Antibody Fv mutations at a mixed polar and nonpolar site on a DUF3253 protein

The site on this DUF3253 domain-containing protein sets acidic side chains among exposed hydrophobic ones, next to a loop with polar groups of its own. A binder must cover the nonpolar patches while compensating any polar group it shields from water. All structures and binding outcomes here are computational estimates, and none has been measured.

Target: MTTILHSPTLDSILMVEEALQHMNYPKKTELWKALPKKMMYQTFCLIIDYLEQSGKLLMDKDGRIVWTWNPTMIKKIQKPGVKLR

Starting Fv: VH: DVQLQESGPSLVKPSQTLSLTCSVTGDSVTSNSWSWIRKFPGNRLEYMGYVGKRGWVYYNPSLKSRISITRDTSKNQYYLDLNSVTTEDTATYYCANHSLKYWGQGTLVTVSA VL: DIVLTQSPATLSVTPGNSVSLSCRASQSIYFFLHWYQQKSHESPRLLIKFANTLESGIPSRFSGSGSGTDFTLSINSVETEDFGMYFCQQALLLPFTFGGGTKLEIK

Predicted starting complex, target first:
């Protein structure tokens, strides 16, 4: 048995984006569990890396995710006690 | 101004499917994400799920295979189907936007033999 | 799921006095807590978002405080229109969950 890592489809990227917009401060695993369709965790991690590299999300030192198009939450997250990677 | 209005039957028999409609005015159903919430007798609120801007859904695991949320963009409506209902599904059902700022008036659905 | 425990279940107050309502989470939800008011035969009304941000159109006598697991809704100088049910809601994780409510009633 071999796990084959596939390149993410556009639909799978958009699915992760939409799920992230409906959670406020999830860990990667919490977001992954909330996805509408199951996805291999390695594929999910590739999508998260892409979204971070493209500036659509930020990840803090504890592995929690902030969606960057939510200015109210970005403002609160940047206060002392919350650090971004 | 966004307005939401629930409609559907007020009485459903056990084992049937509870089906509700939420009519959205003042916004396009594709411009936002839309949720269903229910309030049981005794003031317990339960988040049921949502349909997103691109049509993806989330369902509360407590409702697993019984729930379906869909939408019709031409009618500017979204829908709740809850299969195999029991008397424990008796509740007031609300539609709302995802931030839970705009709520419909609520509709009481009674499940009774 | 994250459990929210509200206390007291019922709070009797004379108009003009101030009150505080408590909501406690079973795990840290940081500041991702909202407060709602629901009067008889009405839908919930959002009062406070993200623990301490007053929603537009809500009177300034309402305020929220707290973070982590312990949160407070305060009503300064309660008015007769403030009587009803108050719910907290966590917005950190899906599914969103609600507290059991506090009934604010006239003394």
């Amino acid at each position: 048995m071999t796990t084959i890592l596939h390149s993410p489809t556009l639909d799978s990227i958009l699915m992760v984006e939409e799920a992230l917009q409906h959670m406020n401060y999830p860990k990667k695993t919490e977001l992954w569990k909330a996805l509408p369709k199951k996805m291999m965790y390695q594929t999910f991690c590739l999508i998260i890396d892409y979204l971070e590299q493209s500036g659509k999300l930020l990840m803090d030192k504890d592995g929690r995710i902030v969606w960057t198009w939510n200015p109210t939450m970005i403002k609160k997250i940047q206060k002392p006690g919350v650090k971004l990677r | 101004d966004v307005q939401l209005q629930e409609s559907g039957p007020s009485l459903v028999k056990p084992s049937q499917t509870l089906s509700l409609t939420c009519s959205v005015t003042g916004d396009s159903v594709t411009s936002n994400s839309w949720s269903w919430i229910r309030k049981f007798p005794g003031n317990r609120l339960e988040y049921m799920g949502y349909v997103g801007k691109r049509g993806w859904v989330y369902y509360n695991p407590s409702l697993k295979s019984r729930i379906s949320i869909t939408r019709d963009t031409s009618k500017n409506q979204y829908y709740l189907d809850l299969n195999s209902v029991t008397t424990e599904d008796t509740a007031t059902y609300y539609c709302a936007n995802h931030s839970l700022k705009y709520w419909g008036q609520g509709t009481l659905v009674t499940v009774s033999a | 799921d994250i459990v929210l425990t509200q206390s007291p279940a019922t709070l009797s107050v004379t108009p003009g006095n101030s009150v505080s309502l408590s909501c406690r989470a079973s795990q840290s939800i940081y500041f991702f807590l909202h407060w709602y008011q629901q009067k008889s035969h009405e839908s919930p009304r959002l009062l406070i978002k993200f623990a301490n941000t007053l929603e537009s159109g809500i009177p300034s006598r309402f305020s929220g405080s707290g973070s982590g697991t312990d949160f407070t809704l305060s009503i300064n100088s309660v008015e007769t229109e403030d009587f009803g049910m108050y719910f907290c809601q966590q917005a950190l994780l899906l599914p969103f969950t609600f507290g059991g409510g506090t009934k604010l009633e006239i003394k």

Numbering is sequential along each chain. Binder residues are marked HC (heavy chain) or LC (light chain); unmarked residues belong to the target. Each round mutates the reference, the best design so far, which is initially the starting Fv.

Round 1. HC Trp56→Val shrinks a CDR-H2 side chain resting on Met15, Glu18, Pro36 and Lys37, while LC Phe31→Tyr alters a ring against Lys76 and Ile77. The pair is predicted to diminish binding, and no reliable complex emerges. Valine plausibly cannot span the indole's footprint, though either mutation could be responsible.

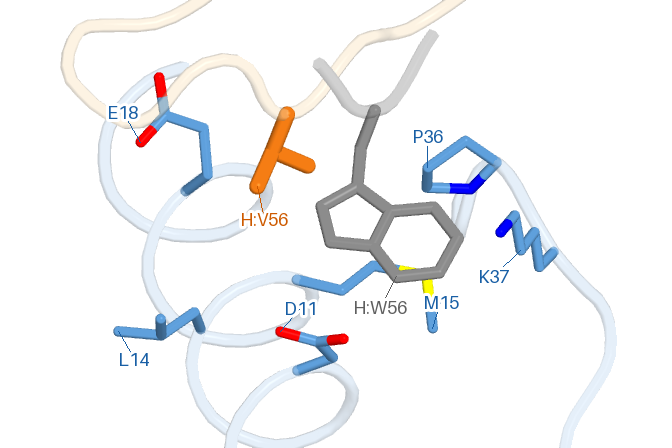
HC Trp56→Val near Met15, Glu18, Pro36 and Lys37, with the old side chain gray, the new one orange and target residues blue. The close-ups each come from a single predicted structure, whose polar contacts are dashed; the text follows the consensus of the predictions, so the two can differ.

Round 2. HC Ser33→Ile and HC Tyr50→Phe remove hydroxyls from residues touching His22, to which the serine hydrogen-bonds. LC Phe31→Pro replaces the ring beside Lys76 and Ile77. The modelled interaction gets weaker, with an uncertain pose. Losing a polar partner for His22 or constraining CDR-L1 with proline might explain it.

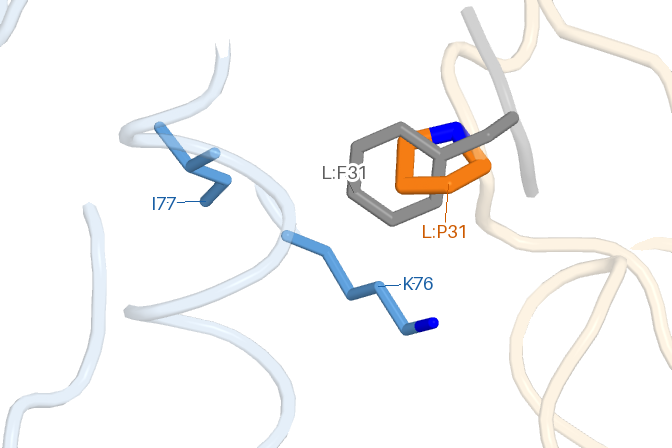
LC Phe31→Pro beside Lys76 and Ile77.

Round 3. HC Arg54→Tyr changes a residue that lies on Leu14 and bonds to Glu18 through its backbone; LC Leu92→Asn changes a CDR-L3 contact with Tyr25. This variant is a poorer predicted binder. Without a dependable pose, the lost charge and the lost nonpolar contact cannot be told apart.

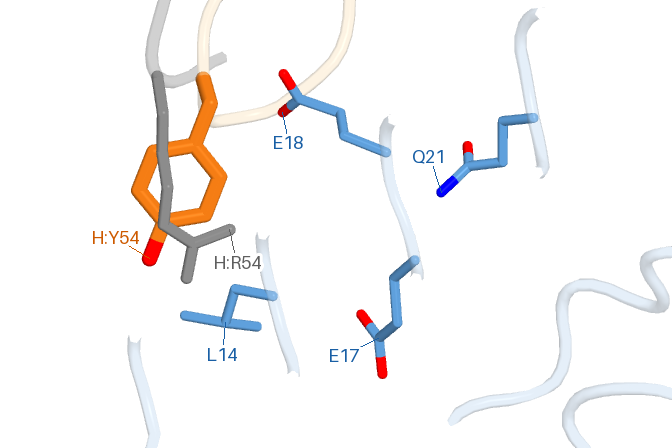
HC Arg54→Tyr near Leu14, Glu17, Glu18 and Gln21.

Round 4. HC Tyr50→Phe, at His22, is combined with HC Gly55→Pro, at the edge of Glu18, and LC Leu92→Ile, on Tyr25. Predicted binding diminishes, and the placement is unresolved. Proline may forbid a backbone shape that glycine allows in CDR-H2.

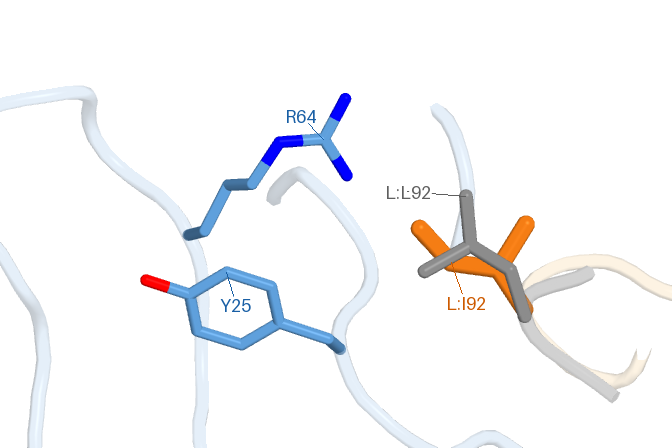
LC Leu92→Ile near Tyr25 and Arg64.

Round 5. LC Phe32→Leu removes a ring lying against Asn24, Tyr25 and Met73. HC Gly55→Asn and LC Thr53→Val alter residues that only graze Glu18 and Lys76, respectively. The result is a weaker modelled interaction with no trustworthy geometry. Leucine may cover Tyr25 less well than a flat ring, but its effect is not isolated.

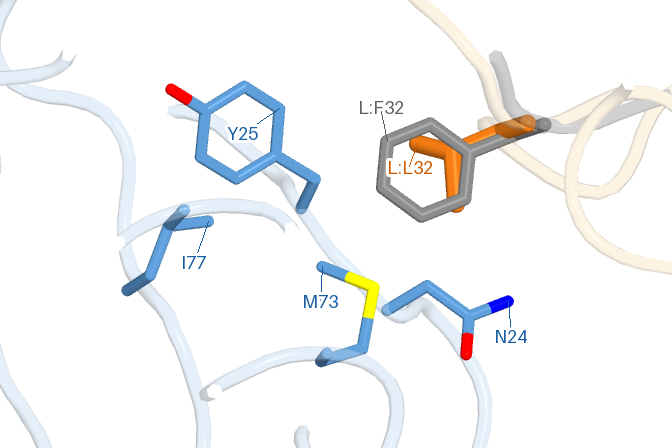
LC Phe32→Leu among Asn24, Tyr25, Met73 and Ile77.

Round 6. LC Phe32→Tyr adds a hydroxyl to that same ring, and LC Leu93→Arg puts a charge where leucine meets Glu30. Together they are predicted to diminish binding. The pose is too uncertain to show a salt bridge, and a nearby opposite charge does not guarantee one.

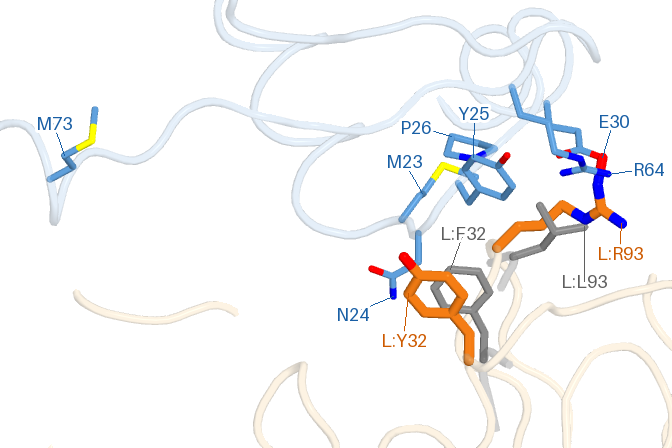
LC Phe32→Tyr and LC Leu93→Arg near Asn24, Tyr25, Pro26 and Glu30.

Round 7. HC Trp56→Ile reduces the side chain covering Met15, Glu18, Pro36 and Lys37. HC His98→Gly deletes a CDR-H3 side chain that touches His22 and bonds to its backbone. A poorer predicted binder results, again without a credible complex. As in round 1, an aliphatic residue may be too small to replace the indole.

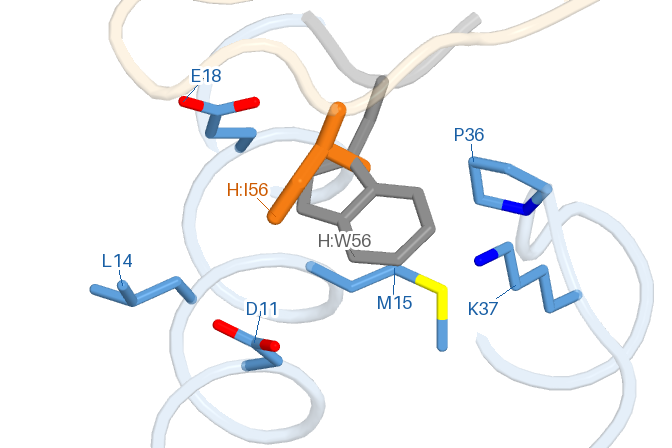
HC Trp56→Ile near Met15, Glu18, Pro36 and Lys37.

Round 8. HC Tyr50→Ile replaces a ring against His22, and HC Gly52→Ile adds bulk where glycine skims Glu18 and His22. The modelled interaction weakens and no pose is convincing. Branched side chains could crowd the target helix here.

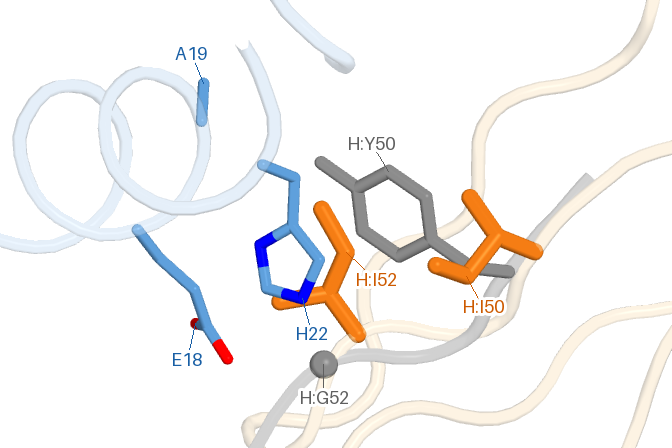
HC Gly52→Ile and HC Tyr50→Ile facing Glu18, Ala19 and His22.

Round 9. HC Ser33→Tyr enlarges a hydrogen-bond partner of His22, HC Arg54→His changes the residue at Leu14 and Glu18, and LC Phe96→Tyr modifies a ring just reaching His22. The set is predicted to diminish binding, leaving the arrangement in doubt. Crowding around His22 is one possible cause. The starting Fv remains the reference.

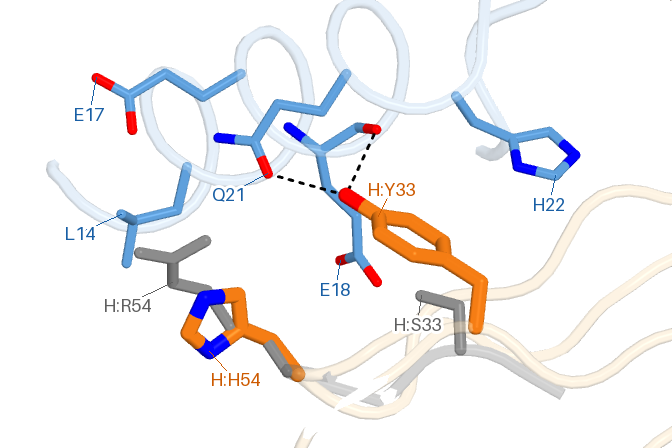
HC Arg54→His and HC Ser33→Tyr near Leu14, Glu18 and His22.

Round 10. HC Tyr58→Trp and LC Phe96→His replace rings in marginal contact with Ala34 and His22, respectively. LC Phe32→Tyr again alters the ring on Asn24, Tyr25 and Met73. The combination is predicted to boost binding and becomes the reference. HC Trp58 rests on Ala34 and bonds to its backbone, LC His96 bonds to the His22 backbone, and LC Tyr32 keeps Asn24 and Tyr25 but leaves Met73. Elsewhere, HC Arg54 trades its Glu18 bond for a salt bridge with Asp11, and LC Leu92 gains a main-chain bond with Asn24. Rings that satisfy target backbone groups probably help, although the mutations share the credit.

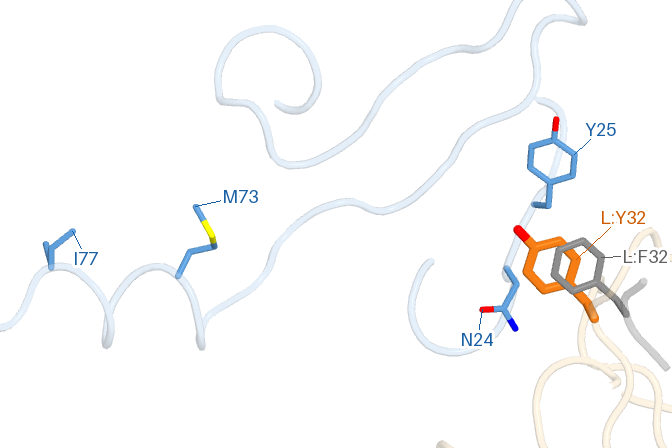
LC Phe32→Tyr near Asn24, Tyr25, Met73 and Ile77.

Round 11. HC Val57→Phe enlarges a CDR-H2 residue that scarcely reaches Pro36. The modelled interaction gets weaker. The ring gets no more purchase on Pro36, and HC Lys53 stops packing against Glu18; these small differences do not clearly explain the result.

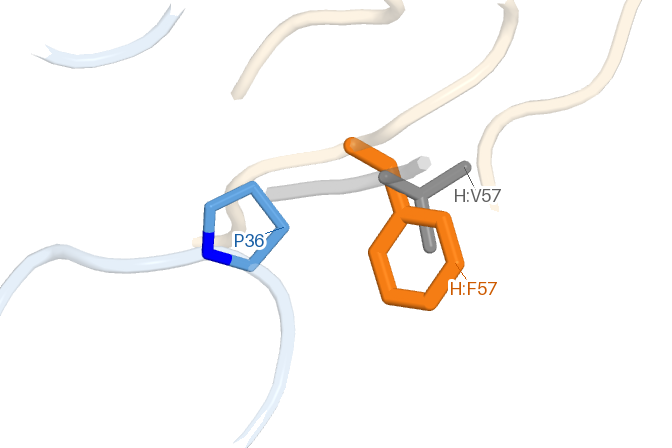
HC Val57→Phe beside Pro36.

Round 12. HC Arg54→Tyr replaces the residue now pairing with Asp11 and touching Leu14. LC Ala91→Asp changes one whose backbone bonds to Asn24. This is a better predicted binder, and both mutations are carried forward. HC Tyr54 lies across Leu14 and Glu18 and restores the backbone bond to Glu18, while LC Asp91 adds side-chain and main-chain bonds with Asn24. HC Trp56 and HC His98 also gain bonds to the backbones of Asp11 and Gln21, respectively. These gains apparently outweigh the salt bridge. The contrast with round 3 suggests that the value of HC Tyr54 depends on accompanying mutations.

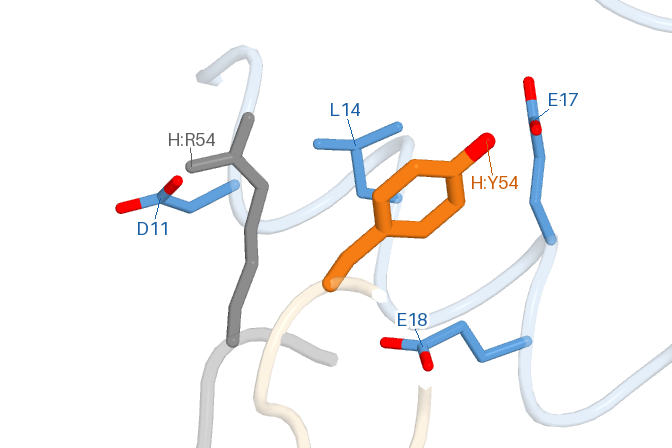
HC Arg54→Tyr near Asp11, Leu14, Glu17 and Glu18.

Round 13. HC Trp58→Tyr restores the starting residue where the indole bonds to the Ala34 backbone and covers Pro36. The reversion is predicted to diminish binding, so tryptophan stays. Tyrosine only brushes both residues, and a new contact between LC Leu94 and Ala34 does not compensate. This lone mutation supports a role for the indole's reach and NH donor.

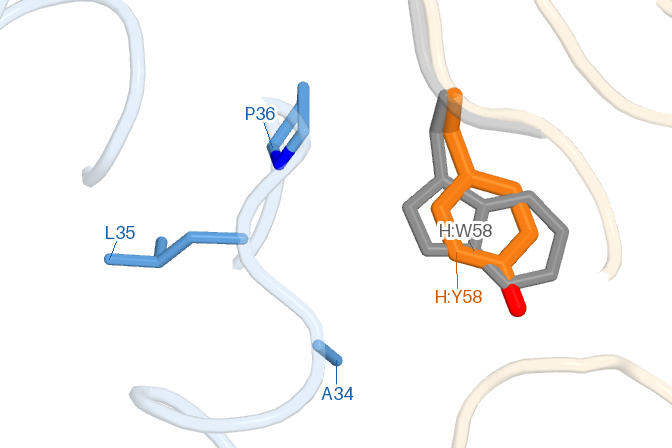
HC Trp58→Tyr beside Ala34, Leu35 and Pro36.

Round 14. HC His98→Gly removes packing and hydrogen bonds with Gln21 and His22. LC Tyr30→Phe takes the hydroxyl from a ring that touches Tyr25 and Arg64 and bonds to the latter. Predicted binding is essentially unchanged, and the reference stands. Glycine hardly reaches His22, while phenylalanine keeps the packing without the bond. The lost bonds may do little more than repay the cost of displacing water.

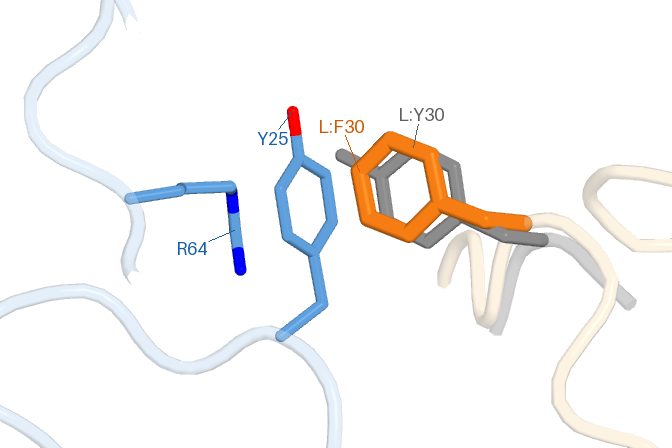
LC Tyr30→Phe against Tyr25 and Arg64.

Round 15. HC Tyr54→Lys replaces the ring over Leu14 and Glu18, and HC Trp58→Phe the indole at Ala34 and Pro36. The modelled interaction gets much weaker, and no reliable pose remains. Phenylalanine lacks the indole's donor, and lysine probably covers Leu14 less well despite the acidic surroundings.

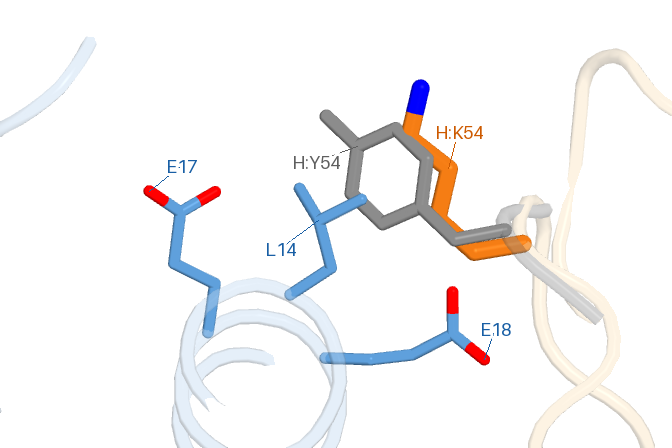
HC Tyr54→Lys near Leu14, Glu17 and Glu18.

Round 16. LC Leu92→Tyr, LC Leu93→Ile and LC Leu94→Trp rework CDR-L3. The first leucine touches Tyr25 and shares a main-chain bond with Asn24; the second meets Met23, Pro26 and Glu30; the third meets His22 and Met23. The variant is a far poorer predicted binder with no dependable pose. Added bulk and branching may disrupt the close fit between the loops.

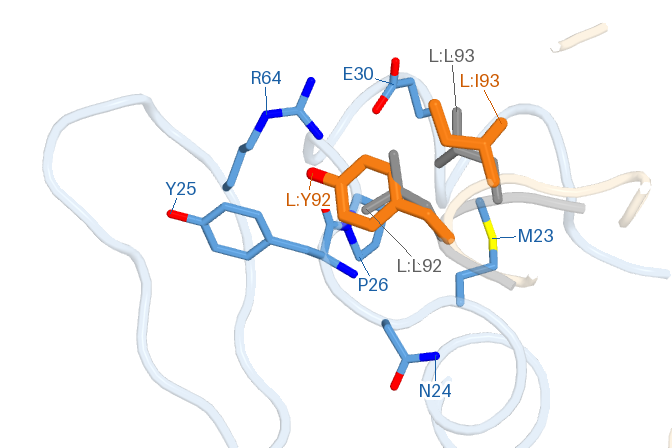
LC Leu92→Tyr and LC Leu93→Ile, overlaid on the reference pose, near Met23, Asn24, Tyr25, Pro26 and Glu30.

Round 17. LC Leu92→His alone changes the residue on Tyr25 and Asn24. It is predicted to boost binding greatly and is retained. Histidine keeps the Tyr25 packing and main-chain bond, and adds a side-chain bond to the Asn24 backbone; LC Leu94 also reaches Ala34. A compact ring that both packs and hydrogen-bonds likely suits this spot. Asparagine, isoleucine and tyrosine appeared here only alongside other mutations, so they cannot be compared directly.

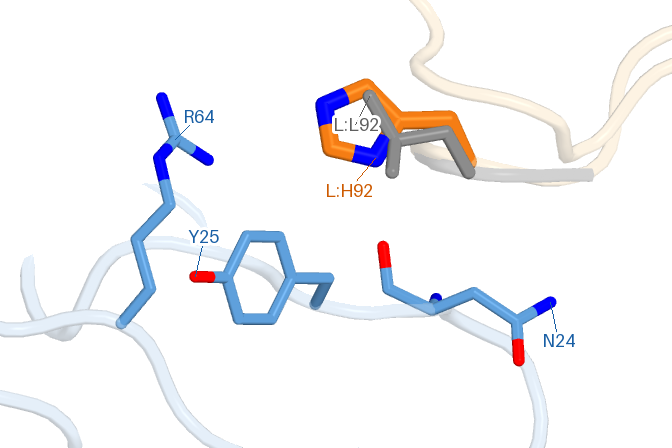
LC Leu92→His near Asn24, Tyr25 and Arg64.

The best design overall comes from round 17. It carries HC Tyr54 and HC Trp58 with LC Tyr32, LC Asp91, LC His92 and LC His96, and is a far better predicted binder than the starting Fv, with a confidently modelled interface.

Final Fv: VH: DVQLQESGPSLVKPSQTLSLTCSVTGDSVTSNSWSWIRKFPGNRLEYMGYVGKYGWVWYNPSLKSRISITRDTSKNQYYLDLNSVTTEDTATYYCANHSLKYWGQGTLVTVSA VL: DIVLTQSPATLSVTPGNSVSLSCRASQSIYFYLHWYQQKSHESPRLLIKFANTLESGIPSRFSGSGSGTDFTLSINSVETEDFGMYFCQQDHLLPHTFGGGTKLEIK

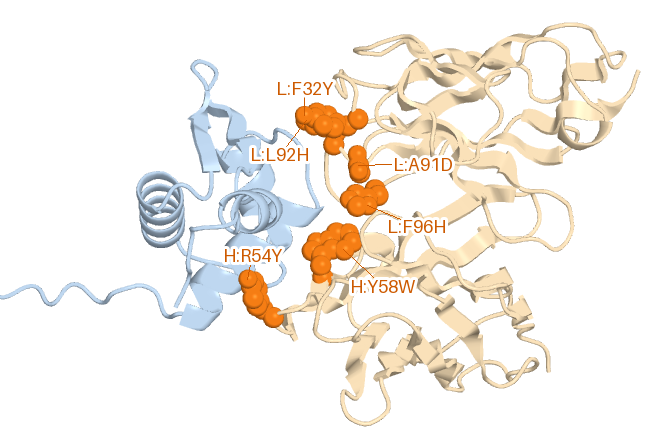
The final complex, with the target pale blue, the binder pale orange and side chains that differ from the start as orange spheres.

The predictions favor broad aromatics over the target's helical surface: HC Tyr54 on Leu14 and Glu18, HC Trp56 across Leu14, Met15 and Lys37, and HC Trp58 at Ala34 and Pro36. From His22 to Tyr25, they favor compact hydrogen-bonding residues, namely HC Ser33, LC Asp91, LC His92 and LC His96, flanked by rings at HC 50, LC 30 and LC 32 and by leucines at LC 93 and LC 94. Side chains that pack while bonding to target backbone have the clearest support, since HC Trp58 and LC His92 were each tested alone.

The Asp11 salt bridge and the bonds made by HC His98 and LC Tyr30 appear dispensable. The predictions disfavor smaller rings at HC 58 and phenylalanine at HC 57. On evidence from combined mutations only, they also argue against shrinking HC Trp56, replacing the CDR-H2 glycines, crowding His22 and enlarging several CDR-L3 residues at once.